The target is RNA polymerase subunit sigma from Aureicoccus marinus.

Target sequence: MPLDDQRLMQEFTSSGSREVFSLIYQRNHQDLFRFVTWLSGDSELARDITQNVFLKVFRKPQLFDPNKSLKVWLFSIAKNQWKNEIRYHSLRQVEQSAESWSTLEVEEPLFNAKKNLVQKALNRLSFDHKEVVLLKYSNNLTIAEISDYLECSEGTVKSRLFYALKKLREEIAQQS

Starting binder, a minibinder of 74 residues: SDESAEEMRDRMEEVMDEFDEELQYAFAKIFGGDDDDDDDDDDDDDTSDDEIERFIEILVRIMDRFDEIEDEYQ

Computed backbone of the complex, before any changes:
């Protein structure tokens, strides 16, 4: 059974089949939820954004460019919604008190020290470095797909990955 | 020169490509390795230590290769 995401999206766009949509959801929702959880640091928000992304897929599947990656499209929708949430919260925070969203660290639960070491090192990277490492190595996006997602050249993606890996190694060494 | 810098970058990309699958696998085990495990294991076993050490070893090998390449182009 050929179950590639591009064929599933073409079939859903033409048929509206709920069964085809369910397959698209089942194949993609966990990766998206995990990525958005990382972006937001908030699993409840990540759940809401994930649901809204798939609602958009259900309502407007024709917006998907079949020459591009479905994962890139899903992740781009989610990042844009997350950015809008940050802007909305920042406006309300300016009226009440000044707190930085970037200083919210995810504290590790009861893990062994070495597992926390890599997670802590990742969380100490800049947003751009952490993002590209997770896209490439946790979500298996190609350089071309990351270039599409970030809207920058493939050369920029490669340079950022190189520097991100150097920084990650340095952060791990500093914690040991 | 511009040709030397591009040559160095191409060689570093080859190193990254060489380790891509190992990094992806190690990363998945550290951050997303609960898909095929039983529900009673919550990532607290000794194999997690081995996965972290493997990830660190891969990074060290990559950085050693980068250092060798940079030294060739000084």
């Amino acid at each position: 059974m050929p179950l590639d995401d591009q064929r599933l999206m073409q079939e859903f766009t033409s048929s509206g089949s709920r069964e085809v949509f369910s397959l698209i959801y089942q194949r993609n929702h966990q990766d998206l939820f995990r990525f958005v959880t990382w972006l937001s640091g908030d699993s409840e928000l990540a759940r809401d954004i994930t649901q809204n992304v798939f609602l958009k897929v259900f309502r407007k599947p024709q917006l998907f460019d079949p020459n591009k990656s479905l994962k890139v499209w899903l992740f781009s929708i989610a990042k844009n919604q997350w950015k809008n949430e940050i802007r909305y919260h920042s406006l309300r925070q300016v009226e009440q008190s000044a707190e930085s969203w970037s200083t919210l660290e995810v504290e590790e639960p009861l893990f062994n020290a070495k597992k926390n070491l890599v997670q802590k090192a990742l969380n100490r990277l800049s947003f751009d470095h952490k993002e590209v490492v997770l896209l490439k190595y946790s979500n298996n996006l190609t350089i071309a797909e990351i270039s599409d997602y970030l809207e920058c050249s493939e050369g920029t993606v490669k340079s950022r990955l190189f520097y991100a890996l150097k920084k990650l190694r340095e952060e791990i060494a500093q914690q040991s | 020169s511009d040709e030397s810098a591009e040559e160095m970058r191409d060689r570093m990309e080859e190193v990254m490509d060489e380790f891509d699958e190992e990094l992806q696998y190690a990363f998945a085990k550290i951050f997303g390795g609960d898909d095929d495990d039983d529900d009673d294991d919550d990532d607290d076993d000794d194999t997690s230590d081995d996965e972290i050490e493997r990830f660190i070893e891969i990074l060290v090998r990559i950085m050693d290769r980068f250092d060798e390449i940079e030294d060739e182009y000084q």

Every structure and every outcome described here was computed, not measured, so whether any of these designs really binds is unknown.

The first trial made one mutation, Met16Trp, in the binder's helix 1. The mutant ranked worse than the starting design, which stayed the best design so far. The model gave no dependable placement for either version, so the contacts cannot explain the result. The mutation exchanged a flexible, greasy side chain for a larger, rigid aromatic one, and the extra bulk may have been hard to accommodate.

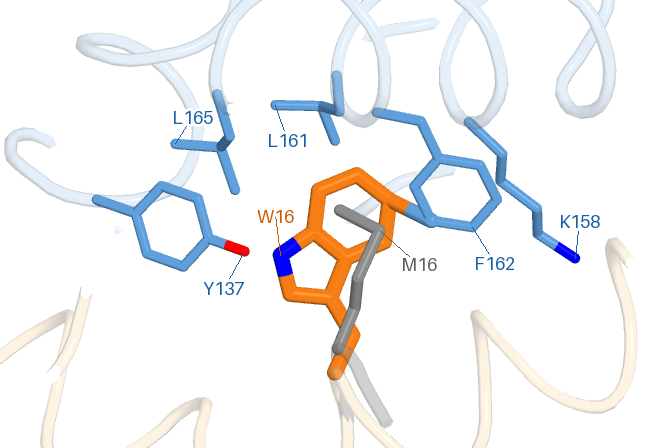
Met16Trp on the binder, with the old side chain in gray, the new one in orange and target residues Tyr137, Lys158, Leu161, Phe162 and Leu165 in blue. In every panel, a dashed line is a polar contact in that particular model; only those that persist from model to model count as bonds in the text.

The second trial combined Leu23Met and Phe27Trp in helix 1 with Glu53Asp in helix 2. By the model, this binder was about as likely to bind as the starting design, so it was not carried forward. All three mutations were conservative: one greasy side chain for another, one aromatic for another, one acid for a shorter acid. Again neither version had a trustworthy pose, so nothing can be said about contacts gained or lost, or about any one of the three.

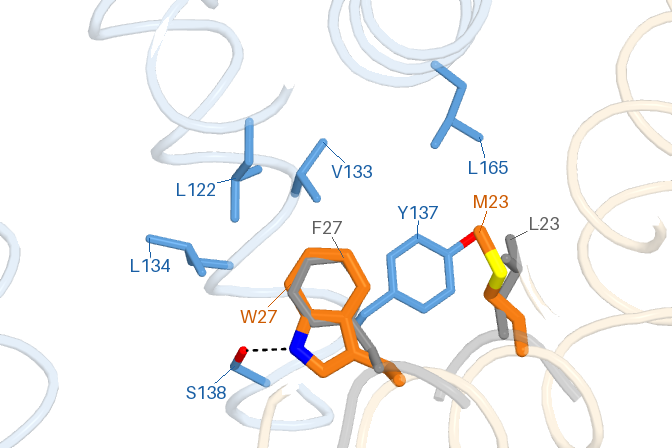
Phe27Trp and Leu23Met on the binder, near target residues Leu122, Val133, Leu134, Tyr137, Ser138 and Leu165.

The third trial made Asp34Leu, near the end of helix 1. The mutant ranked better and became the best design so far. It also had a pose clear enough to read, in which the binder's Leu34 lay against Arg34 and Trp38 of the target. A likely reason is that leucine can share a greasy surface with the tryptophan, whereas a charged aspartate is poorly suited to doing so.

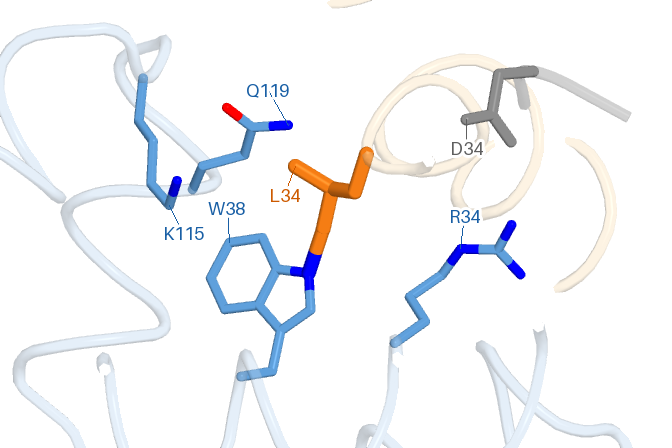
Asp34Leu on the binder, with the old binder laid onto the new pose, near target residues Arg34, Trp38, Lys115 and Gln119.

The fourth trial changed three residues of that design: Phe27Gly in helix 1, and Ile52Val and Phe66Tyr in helix 2. The triple mutant was far less likely to bind, by the model, and was dropped. Before the change, the binder's Phe27 had packed against Val133, Leu134, Tyr137 and Ser138 of the target, Ile52 against Asn116, and Phe66 against Phe162. Afterward no reliable pose remained. Glycine has no side chain to replace the phenylalanine ring, which probably hurt, but the trial cannot divide the loss among the three mutations.

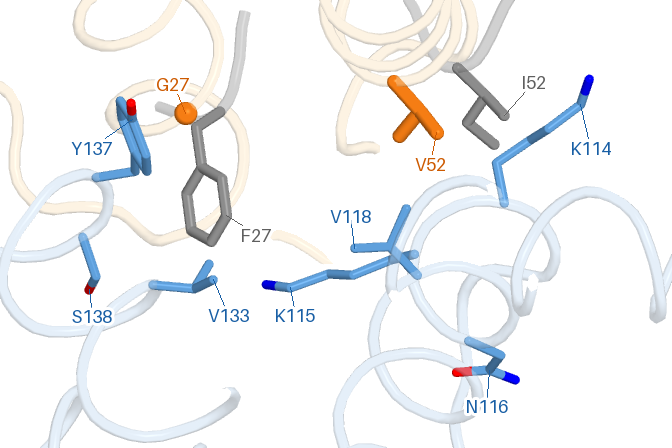
Phe27Gly and Ile52Val on the binder, near target residues Lys114, Lys115, Asn116, Val118, Val133, Tyr137 and Ser138.

The fifth trial combined Ile30His in helix 1 with Phe55Trp and Val60Ile in helix 2. This design ranked far worse, and the best design so far was kept. In that design, the backbone of the binder's Ile30 hydrogen-bonded to the target's Gln119, Phe55 packed on Val118 and Leu168, and Val60 packed on Arg169. The mutant had no dependable pose. Two of the new side chains were larger than the old ones and the third was more polar, so a poorer fit is plausible, though which mutation mattered most is unresolved.

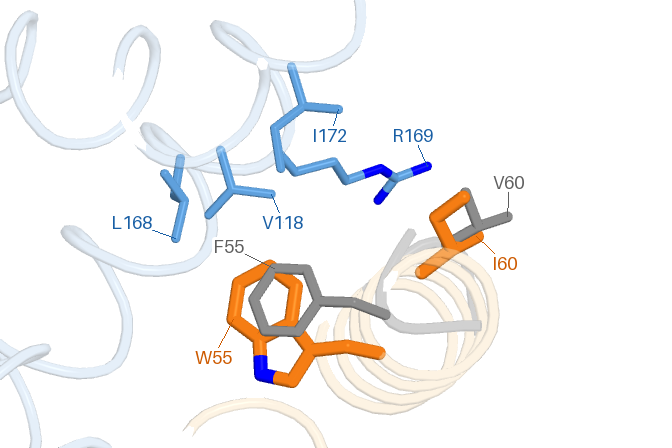
Phe55Trp and Val60Ile on the binder, near target residues Val118, Leu168, Arg169 and Ile172.

The sixth trial made Asp45Gln, in the acidic stretch where helix 2 begins. The mutant was less likely to bind, by the model, and was not kept. Asp45 had made no lasting contact with the target, and the mutant's pose was too uncertain to interpret. The mutation removed a negative charge, but the contacts do not show why that should matter.

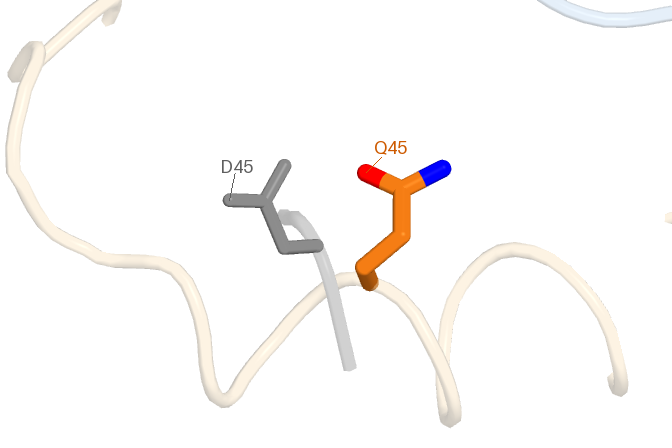
Asp45Gln on the binder, with no target residue close enough to be drawn.

The seventh trial returned to position 30 with a single mutation, Ile30Ala. It ranked far worse and was rejected. The only contact listed for the binder's Ile30 was its backbone hydrogen bond to the target's Gln119, which alanine could in principle also make. That contact therefore does not explain the loss. The mutation did remove much of a greasy side chain, and that lost bulk may have mattered to the binder's own packing.

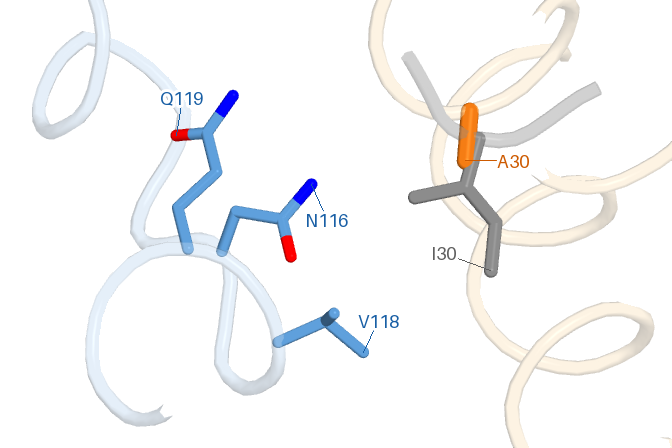
Ile30Ala on the binder, near target residues Asn116, Val118 and Gln119.

The eighth trial joined the same Ile30Ala to Phe31Tyr, its neighbor in helix 1, and Phe55Val in helix 2. The combination was far less likely to bind, by the model, and the best design so far did not change. The binder's Phe31 had packed on Trp38, Val118, Gln119 and Leu122 of the target, and Phe55 on Val118 and Leu168. No confident arrangement survived. Since Ile30Ala alone had already ranked far worse, this trial says little about tyrosine at 31 or valine at 55.

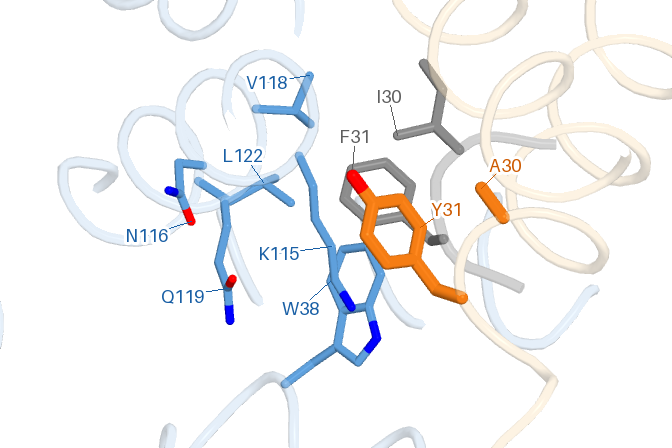
Phe31Tyr and Ile30Ala on the binder, near target residues Trp38, Lys115, Asn116, Val118, Gln119 and Leu122.

The ninth trial made Asp35Leu, next to the leucine already carried at position 34. On its own it ranked worse, and it was set aside. Asp35 had made no steady contact with the target, and the mutant's pose could not be trusted. An additional exposed greasy side chain may carry a cost when it finds no partner, but the contacts do not settle the matter.

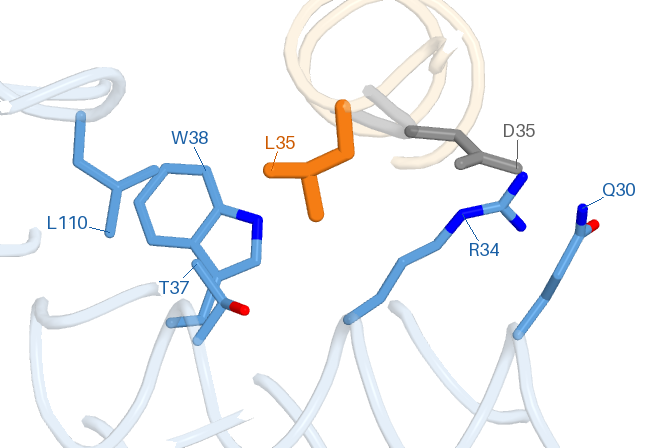
Asp35Leu on the binder, near target residues Gln30, Arg34, Thr37, Trp38 and Leu110.

The tenth trial used Asp35Leu again, now with Phe31His in helix 1 and Met63Val in helix 2. This binder was far more likely to bind, by the model, and became the best design so far. His31 packed on the target's Leu134 and hydrogen-bonded to Ser138, a bond phenylalanine's side chain cannot make. Leu35 now lay against the target's Arg34, while Val63 kept the contacts of Met63 with Leu165, Lys166 and Arg169. Nearby, the binder's Phe27 gained Leu122, and Leu34 gained Lys115 and Gln119; Leu23 lost Leu165. The new polar contact probably helped, but credit belongs to the set.

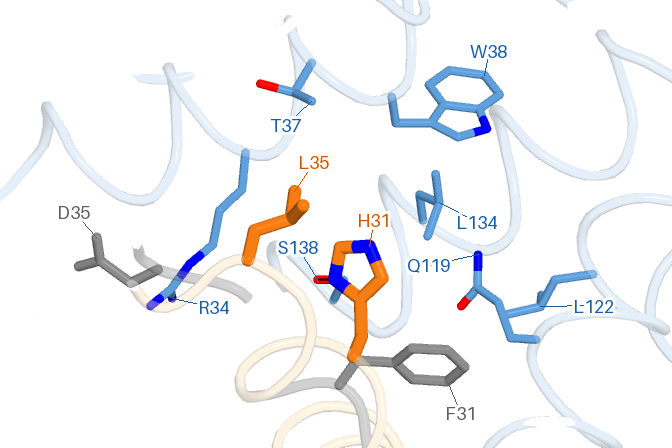
Phe31His and Asp35Leu on the binder, near target residues Arg34, Thr37, Trp38, Gln119, Leu122, Leu134 and Ser138.

The eleventh trial made Glu13Phe, in the first half of helix 1. The mutant ranked better and was carried forward. Glu13 had formed a salt bridge with the target's Lys158; Phe13 gave that up but packed on both Lys158 and Ser159. The aromatic ring's broader contact may have outweighed the lost charge pairing. Farther off, the binder's Asp36 gained a salt bridge with the target's Arg34, while Asp67 lost one with Lys166.

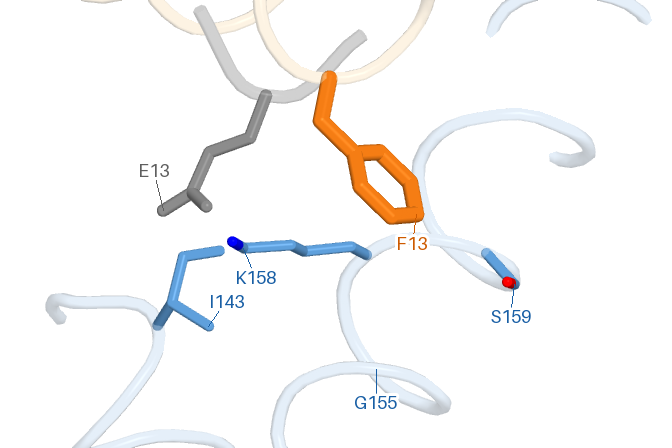
Glu13Phe on the binder, near target residues Ile143, Gly155, Lys158 and Ser159.

The twelfth trial changed three residues in helix 2: Leu59Val, Asp64Phe and Glu70Asn. The result was far less likely to bind, by the model, and was discarded. The binder's Leu59 had packed on Leu165, Leu168 and Arg169 of the target, Asp64 had only grazed Arg169, and Glu70 had formed a salt bridge with Lys166. Asparagine carries no charge and so cannot keep that salt bridge, a plausible part of the loss. The shares of the other two mutations remain unknown.

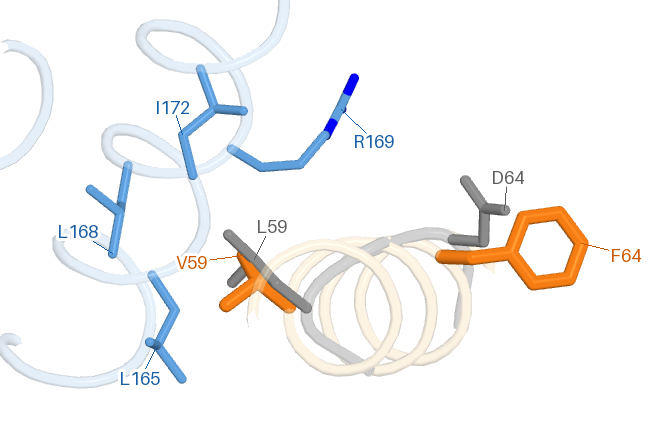
Leu59Val and Asp64Phe on the binder, near target residues Leu165, Leu168, Arg169 and Ile172.

The thirteenth trial combined Gly32Asp and Gly33Tyr, at the end of helix 1, with Asp45Gln. The combination ranked better and became the best design so far. Asp32 formed a salt bridge with the target's Arg34, taking over from the binder's Asp36, which instead made a backbone hydrogen bond to Lys115. Tyr33 kept the backbone hydrogen bond of Gly33 to Lys115 and added side-chain packing on the same lysine. Gln45 still touched nothing steadily. The gain probably came from giving two bare glycine positions useful side chains, though the trial did not separate them.

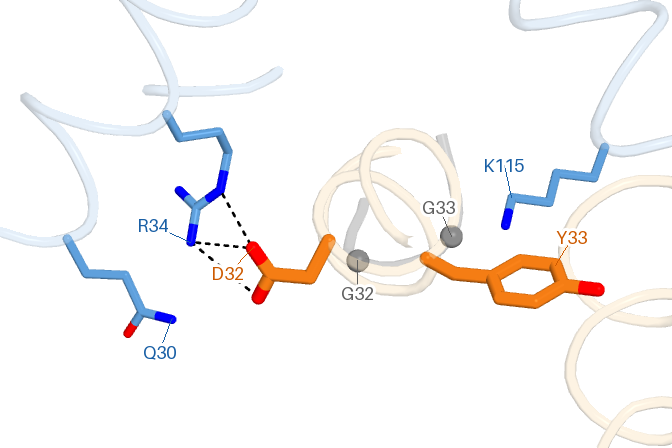
Gly33Tyr and Gly32Asp on the binder, near target residues Gln30, Arg34 and Lys115.

The fourteenth trial combined Gln24Met and Leu35Val in helix 1 with Leu59Ala in helix 2. It ranked far worse, so the previous design was retained. There, the side chain of the binder's Gln24 had hydrogen-bonded to the backbone of the target's Lys136 and packed on Tyr137 and Asn140. Leu35 had packed on Arg34 and Trp38, and Leu59 on Leu165, Leu168 and Arg169. Methionine cannot replace glutamine's hydrogen bond, and the other two side chains shrank; any of these changes could have contributed.

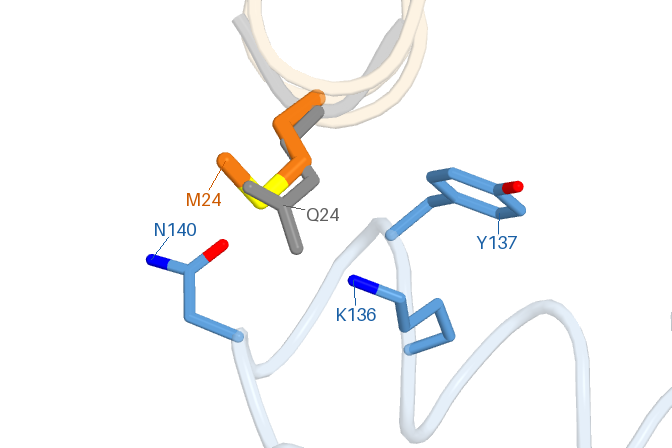
Gln24Met on the binder, near target residues Lys136, Tyr137 and Asn140.

The fifteenth trial tested Phe27Leu alone. The mutant was far less likely to bind, by the model, and was not adopted. Phe27 had packed on Leu122, Leu134, Tyr137 and Ser138 of the target; Leu27 kept only Tyr137. Leucine is greasy too, so the loss suggests that the size and aromatic character of phenylalanine matter here. Contacts also shifted elsewhere, including the loss of Tyr33's backbone hydrogen bond to Lys115.

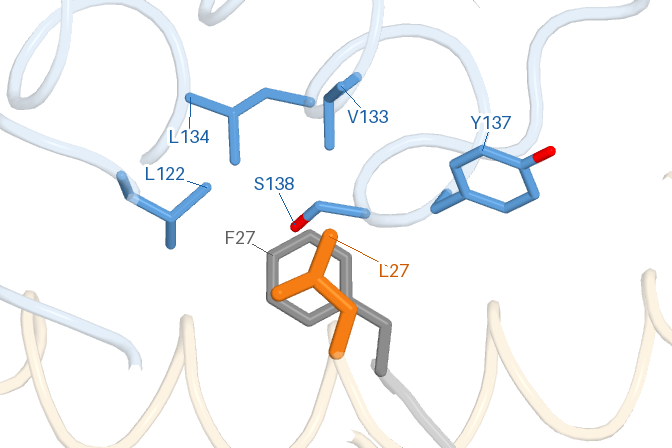
Phe27Leu on the binder, near target residues Leu122, Val133, Leu134, Tyr137 and Ser138.

The overall best was therefore the design from the thirteenth trial, which ranked far better than the starting binder and had a confident predicted interface.

Final binder: SDESAEEMRDRMFEVMDEFDEELQYAFAKIHDYLLDDDDDDDDDQDTSDDEIERFIEILVRIVDRFDEIEDEYQ

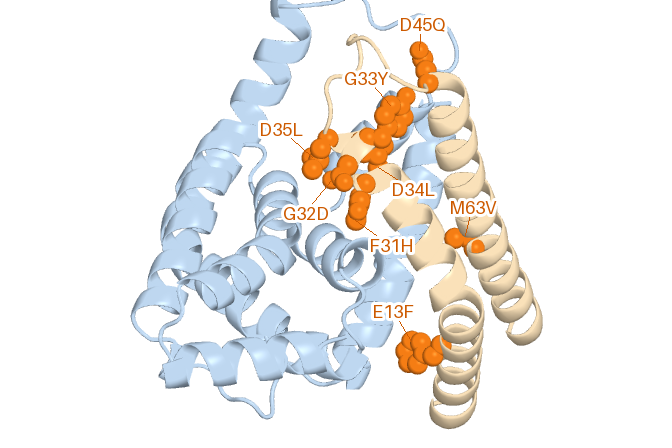
The whole final complex, with the target in pale blue, the binder in pale orange and the side chains that differ from the start as orange spheres.

For this target, the predictions favor a binder whose first helix carries a large aromatic side chain at position 27, against Leu122, Leu134, Tyr137 and Ser138. Leucine there was clearly unfavorable. Position 30 should keep its isoleucine rather than alanine, even though its contacts do not say why. Leucine at 34 suits the surface formed by Trp38, Lys115, Val118 and Gln119, and phenylalanine at 13 suits Lys158 and Ser159.

Other lessons are less certain because mutations came together. Histidine at 31, able to hydrogen-bond to Ser138, and leucine at 35 belonged to a successful set, yet leucine at 35 ranked worse when introduced alone into an earlier design. Aspartate at 32 and tyrosine at 33 appear to suit Arg34 and Lys115. Glutamine at 45 was unfavorable alone and tolerated only in that company.

In helix 2, the predictions favor keeping Phe55 and Leu59 against the greasy surface around Val118, Leu165 and Leu168, and an acid at 70 to pair with Lys166. Every set that altered them ranked far worse, although none isolated them. The same caution applies to Gln24, which bonds to the backbone of Lys136. What to avoid, then, is trimming the greasy side chains that fill this interface, discarding polar or charged partners already in place, and assuming that a mutation will behave the same way in every background.